# Fitting a nanobody to a phage gp6-like head-tail connector protein

This site poses two chemical problems at once. The target, a phage gp6-like head-tail connector protein, offers a strand with backbone groups and an acidic side chain available for hydrogen bonding, right beside helices bearing leucine, valine and phenylalanine. A binder has to cover the greasy surface without leaving the polar groups buried and unpaired.

Target sequence: MAITYEENRATFASVIYEDEVVSFRDFLQGCAGDEVIFNFSECEDVHLAVLQLIMAYKKNYAVSYEFGDSKKLFQQVLEGFDTSENHCN

Starting nanobody: ELQLVESGGGLVQAGGSLTVSCAASGDPAIILLMGWSRQAPGKERELVAEIDMYGKTNYADTVKGRFTISRDNAKNTLYLQMNSLKPEDTAMYYCAAVTYGRLHISFHWGQGTQVTVSG

Here is the predicted structure of the unmutated complex.
Amino acid sequence: MAITYEENRATFASVIYEDEVVSFRDFLQGCAGDEVIFNFSECEDVHLAVLQLIMAYKKNYAVSYEFGDSKKLFQQVLEGFDTSENHCN
Amino acid sequence: ELQLVESGGGLVQAGGSLTVSCAASGDPAIILLMGWSRQAPGKERELVAEIDMYGKTNYADTVKGRFTISRDNAKNTLYLQMNSLKPEDTAMYYCAAVTYGRLHISFHWGQGTQVTVSG
């Protein structure tokens, strides 16, 4: 499993394929109401549906991100993606 | 699959100028964002400059007015023009890109190019 789940924490490692999207959705549904922490420190590649689920969760609930030093550019993309989705929808 | 190769690093005197380049090659994924980061000995890697697919740029406060990021889309090459260089600009400079393709967002680093500012 490339996504590791703990209470209100998901850790993404390596490449996250579409076949993990349903379990991730179920994880978020189980966390609904709570802040969830998303760790991308070891993530190289992620299916867009995972990011879409995070953005949907963020509309109603608190989220926070954990990046390694080399992944700070990825933080900028997540922030820009949220803005683009709001403007392009 | 996307490969990033930095070049143009070297030794330069304080007050001088240097341009570093990053050639992107490989998979024809869409490049959403490219940027430069740097890491000096004993320090954390810091984001220096970024440019998005629409040409919007952002800079760290420590380099504003001295550094200019640009991208040549025809050559698929990212540039960082560094002017008024100071010894504290000495670092390994890393090119990075975030791409989109086949419903995936992918993160890419280059191997870095060393910039050393003396004097």

Every structure and outcome here is a computed prediction, with no assay behind it. Numbering is sequential along each chain.

At the start, binder CDR3 residues L103, I105 and F107 make backbone hydrogen bonds to target L48, V46 and E44, respectively. Binder L33, L47, A96 and V98 gather around target L73. Each mutant is made from the best design so far, called the reference, and compared with it.

## CDR2 and the CDR3 loop

Let's talk about T57I, which makes no real difference to predicted binding. Neither threonine nor isoleucine at this CDR2 position keeps in touch with the target. A hydrogen bond appears between binder E50 and target Q76, but brings no evident benefit, and T57 stays.

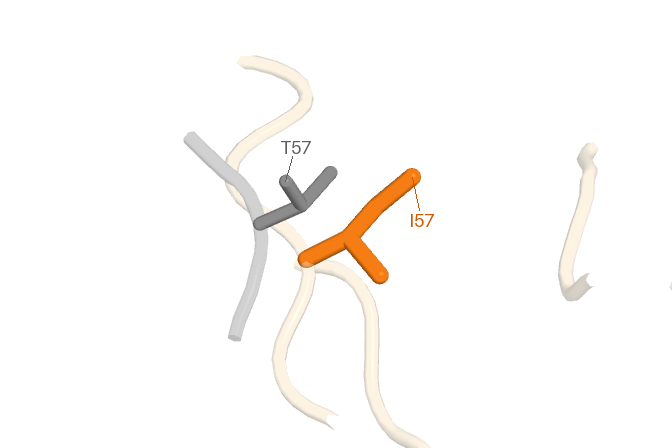
T57I has no target residue near enough to draw; close-ups show the old side chain in gray, the new one in orange and target residues in blue. Dashes in these pictures mark polar contacts in a single prediction; the description keeps to bonds found in a majority of the models.

With L103I in place, the binder is predicted to fall far short of the reference. The CDR3 leucine rests against target H47 while its backbone bonds to target L48, whereas the mutant cannot be placed reliably on the target. Isoleucine branches right next to the backbone, which may disturb that pairing. L103 is kept.

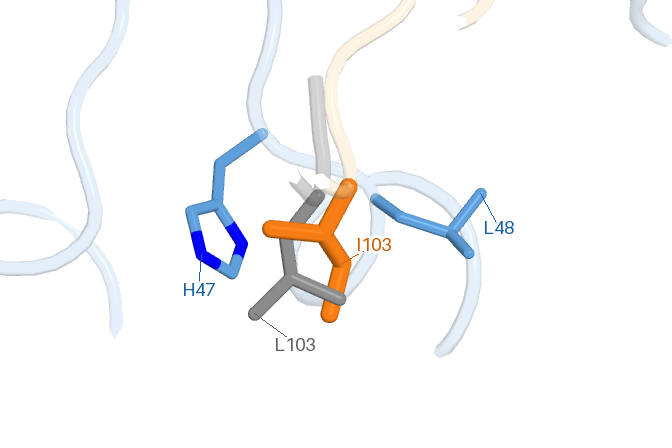
L103I beside target H47 and L48.

The G101S mutant, weighed against the reference, is predicted to bind better. This CDR3 position has no lasting target contact before or after, and binder Y100 loses its contact with target L48, so the contacts don't explain the gain. Serine might help by making the loop less flexible. This mutant becomes the reference.

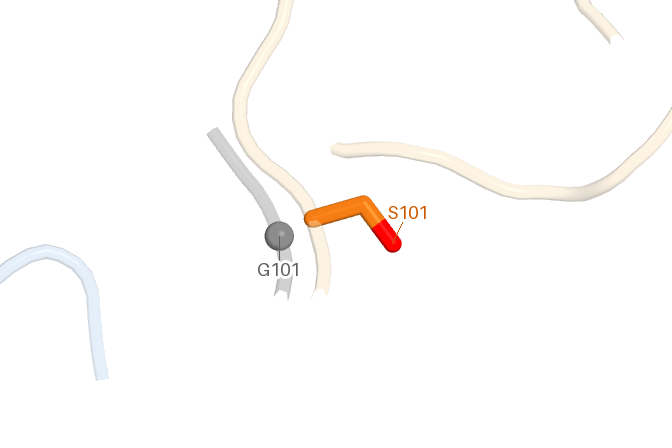
G101S, with no target residue close enough to show.

## The face over the target's helical patch

In models of the complex, L33K binds more favorably than the reference. Lysine at this CDR1 position lies against target L73 and V77 just as leucine does, while binder W109 loses a contact with target K71. Lysine's hydrocarbon stem can cover nonpolar surface while its charged tip reaches water, so perhaps this spot prefers something less greasy than leucine. K33 is carried forward.

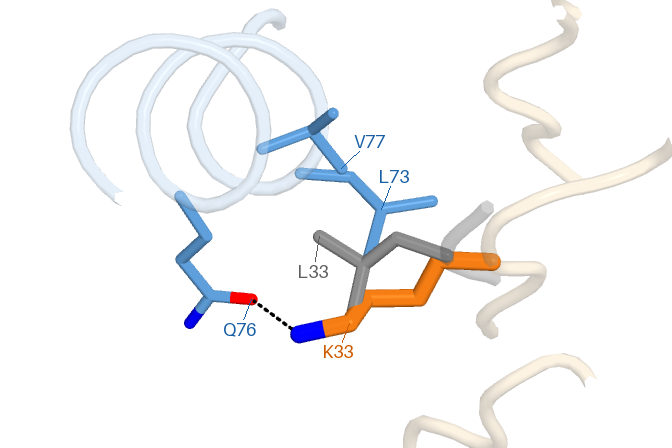
L33K with target L73, Q76 and V77.

A96L is expected to weaken binding sharply. Alanine, at the base of CDR3, only grazes target L73, and leucine makes fuller contact. Meanwhile, binder F107 picks up target C43, and binder S106 stops packing against target D45. The added bulk probably pushes CDR3 out of its preferred seat, so A96 stays.

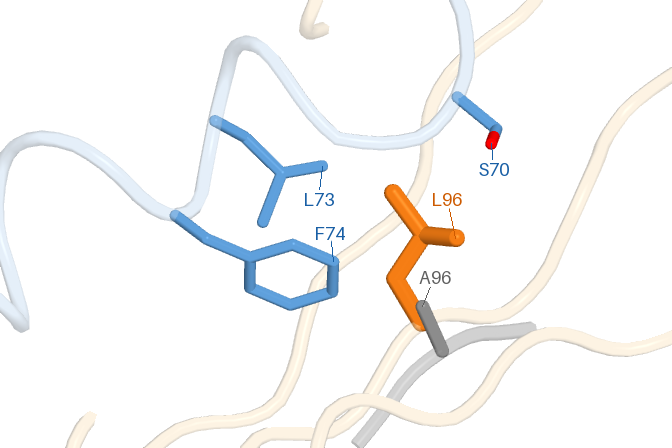
A96L with target S70, L73 and F74.

If G35L is engineered into this binder, the target is predicted to find it a much looser partner. This CDR1 edit also turns a glancing contact with target L73 into a full one. However, binder K33 comes away from target L73 and V77, and binder R45 from target S70. Glycine seems to leave room that the target's leucine needs, and it is retained.

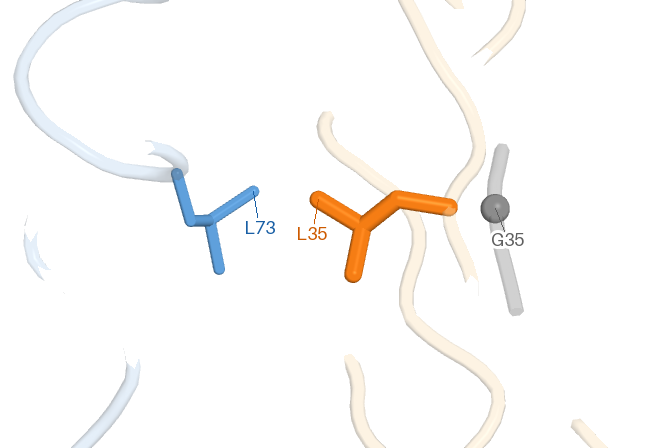
G35L next to target L73.

## The strand pairing and the outlying loops

Now take L103W, which leaves predicted binding about the same. Tryptophan preserves the contact with target H47 and the backbone bond to target L48, and also leans on L48. That so large a ring is tolerated suggests that isoleucine's trouble is its shape. The reference keeps L103.

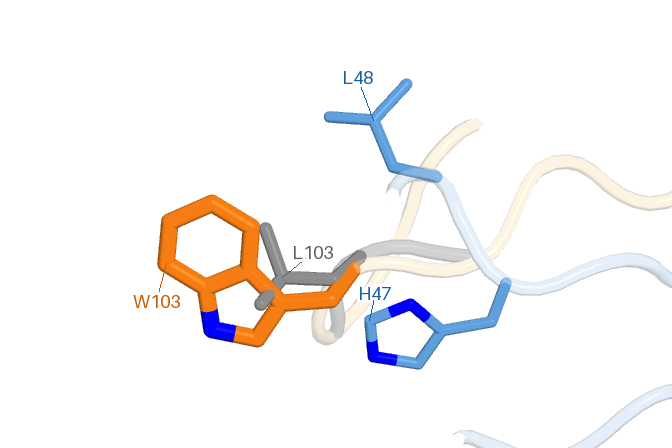
L103W beside target H47 and L48.

With I31Y in place, the binder outperforms the reference in the predictions. Neither residue at this CDR1 position holds a steady contact with the target. Elsewhere, binder E50 settles against target L73, and binder Y100 regains target L48. The benefit may be indirect, through the arrangement of neighboring loops. Y31 joins S101 and K33 in the reference.

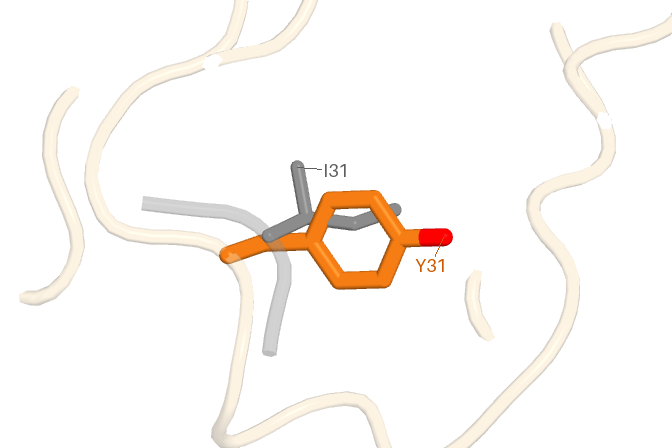
I31Y, with no target residue within drawing range.

Set against the reference, H104Y has far worse computed binding. The CDR3 histidine nestles among target Y17, D45, V46 and H47, and hydrogen bonds to D45. Tyrosine touches the same residues but bonds to the backbone of target E18 instead. Its hydroxyl likely reaches too far to serve the aspartate, and the substitute bond seems a poor trade. H104 stays.

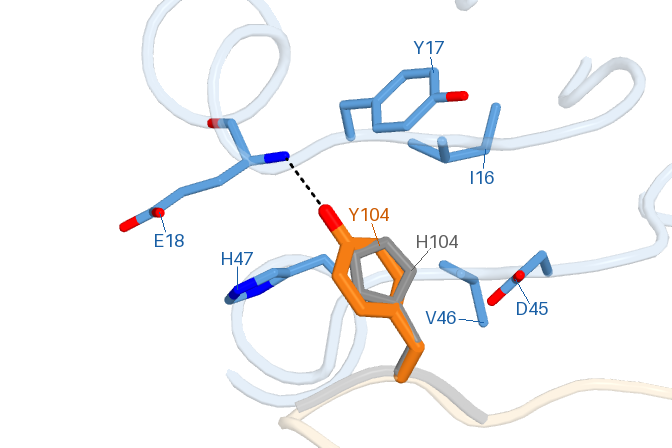
H104Y among target Y17, E18, D45, V46 and H47.

In the modelled complex, M53T binds about as favorably as the reference. This CDR2 position makes no persistent target contact with either side chain, which fits the neutral result. Binder Y100 lets go of target C88 at no apparent cost. The edit is not adopted.

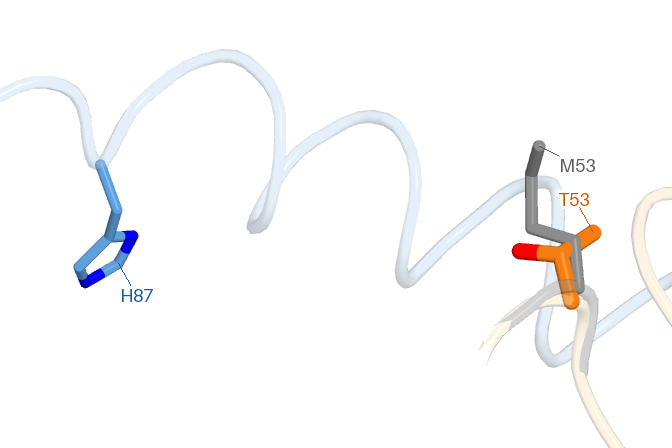
M53T with target H87.

S106F is expected to weaken binding severely. The CDR3 serine sits against target D45 and hydrogen bonds to it, while the mutant yields no trustworthy bound arrangement. Phenylalanine has no hydroxyl to offer and would probably crowd the carboxylate, though lost bonding and added bulk can't be separated here. S106 is kept.

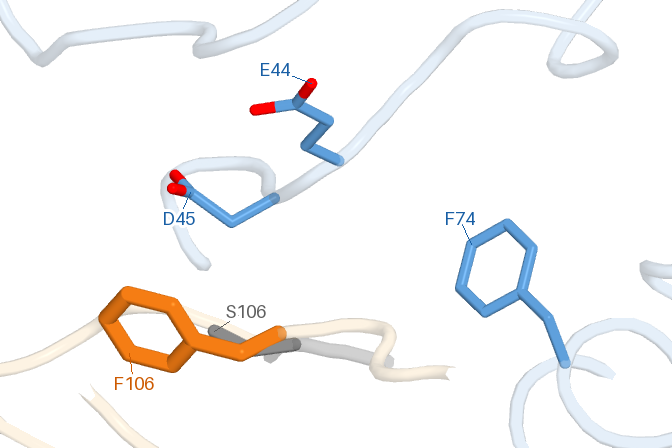
S106F with target E44, D45 and F74.

## Side chains against the helices

Build K33A into the binder, and the target is predicted to find it an essentially unchanged partner. In the current reference, K33 touches target L73 and V77 and also hydrogen bonds to target Q76. Alanine keeps only the L73 contact. Lysine's charge and hydrogen bond therefore look dispensable, and the earlier gain may owe more to removing leucine. K33 remains in the reference.

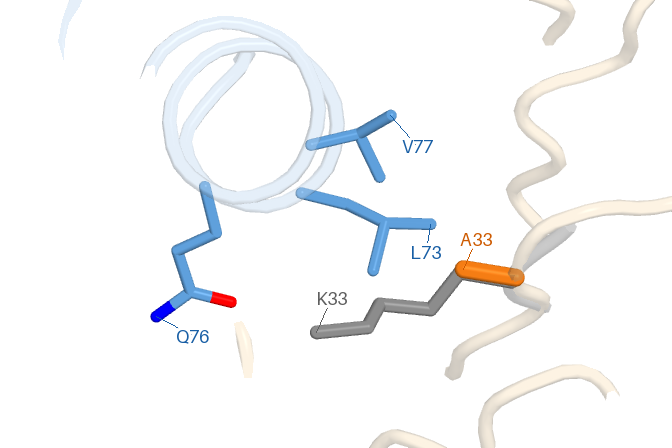
K33A with target L73, Q76 and V77.

Consider I105L, which hurts predicted binding. The CDR3 isoleucine reaches into a hydrophobic pocket formed by target L48, L51, L78 and F81. Leucine maintains the backbone bond to target V46 and still meets L51 and L78, but misses L48 and F81. Since the two are isomers, the likely issue is how their branches fill the pocket. I105 stays.

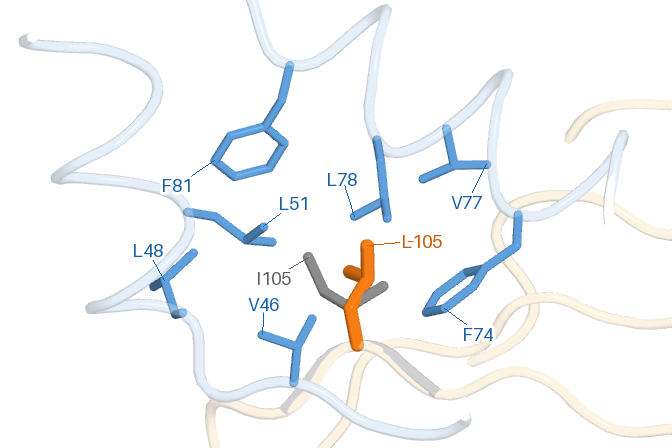
I105L among target V46, L48, L51, L78 and F81.

With V98Y in place, the binder is predicted to underperform the reference by a wide margin. This CDR3 valine fits against target L73, F74 and V77, of which tyrosine retains only V77. Binder F107 gains a contact with target E44, but binder K33 loses its bond to target Q76, and binder Y100 and I105 part from target C88 and L78, respectively. Such scattered losses suggest that the ring wedges the surfaces apart. V98 is retained.

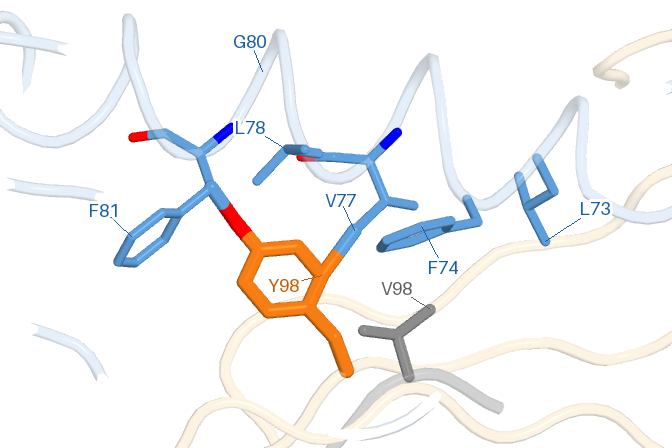
V98Y with target L73, F74, V77, L78 and F81.

## Around target H47

The H104W mutant is compared with the reference, and its predicted binding comes out far worse. Tryptophan still covers target D45, V46 and H47, and trades target Y17 for I16, but the hydrogen bond to D45 is gone. Binder S106 also loses its packing with D45, and binder Y100 leaves target L48 and C88. Together with H104Y, this points to a need for a compact ring that can bond to the aspartate. H104 stays.

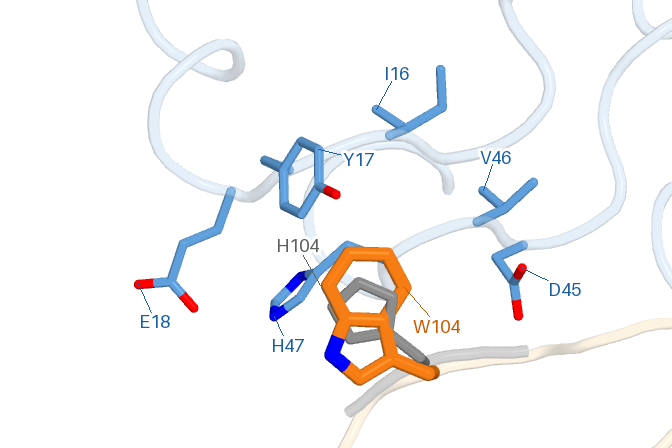
H104W among target I16, Y17, D45, V46 and H47.

Modelled with the target, L103H binds about as favorably as the reference. Histidine keeps the contact with target H47 and the backbone bond to target L48, while binder Y100 loses touch with target C88. Leucine, tryptophan and histidine all lack a branch at the beta carbon, which may be why they serve here and isoleucine does not. The reference is unchanged.

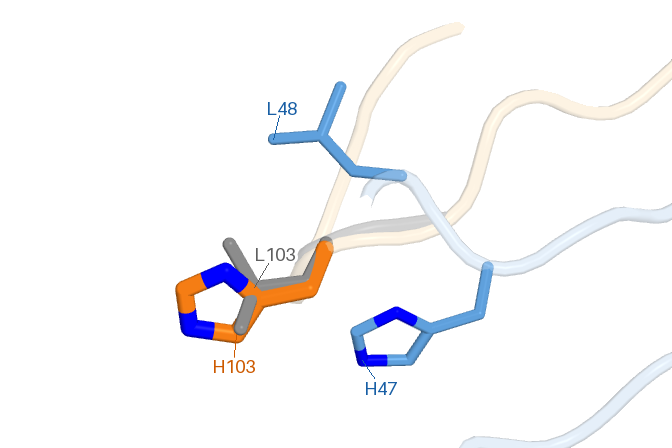
L103H beside target H47 and L48.

## The interface as a whole

The best design carries I31Y, L33K and G101S. It is predicted to bind far better than the starting nanobody, and its interface is modelled with confidence.

Final sequence: ELQLVESGGGLVQAGGSLTVSCAASGDPAIYLKMGWSRQAPGKERELVAEIDMYGKTNYADTVKGRFTISRDNAKNTLYLQMNSLKPEDTAMYYCAAVTYSRLHISFHWGQGTQVTVSG

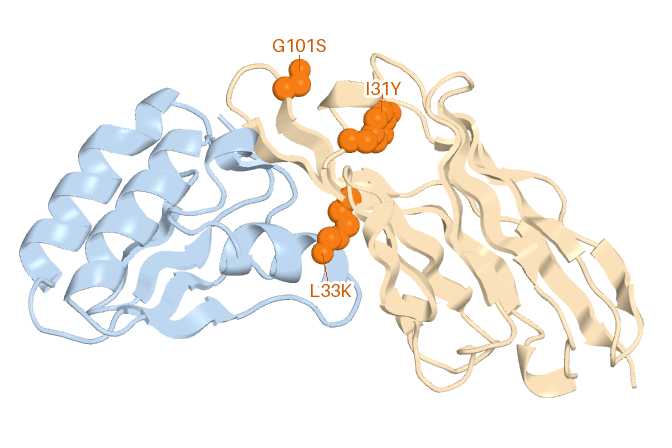
The final complex, with the target in pale blue, the binder in pale orange and the side chains changed from the start as orange spheres.

The predictions favor a CDR3 that pairs its backbone with target E44, V46 and L48 and presents closely fitted side chains. On the polar side, that means histidine at binder 104 and serine at 106, both bonding to target D45. On the hydrophobic side, it means isoleucine at 105 in the pocket and a compact valine at 98 against the helix. Binder F107 also covers target K71 and F74, though no mutant tests it.

The predicted gains come from around this core: tyrosine at binder 31, serine at 101 and lysine at 33, where alanine does about as well. Position 103 accepts varied side chains, apparently provided they are not beta-branched. The predictions argue against large aromatic replacements at binder 98, 104 and 106, and against enlarging G35 or A96, whose small size seems to give target L73 the room it needs.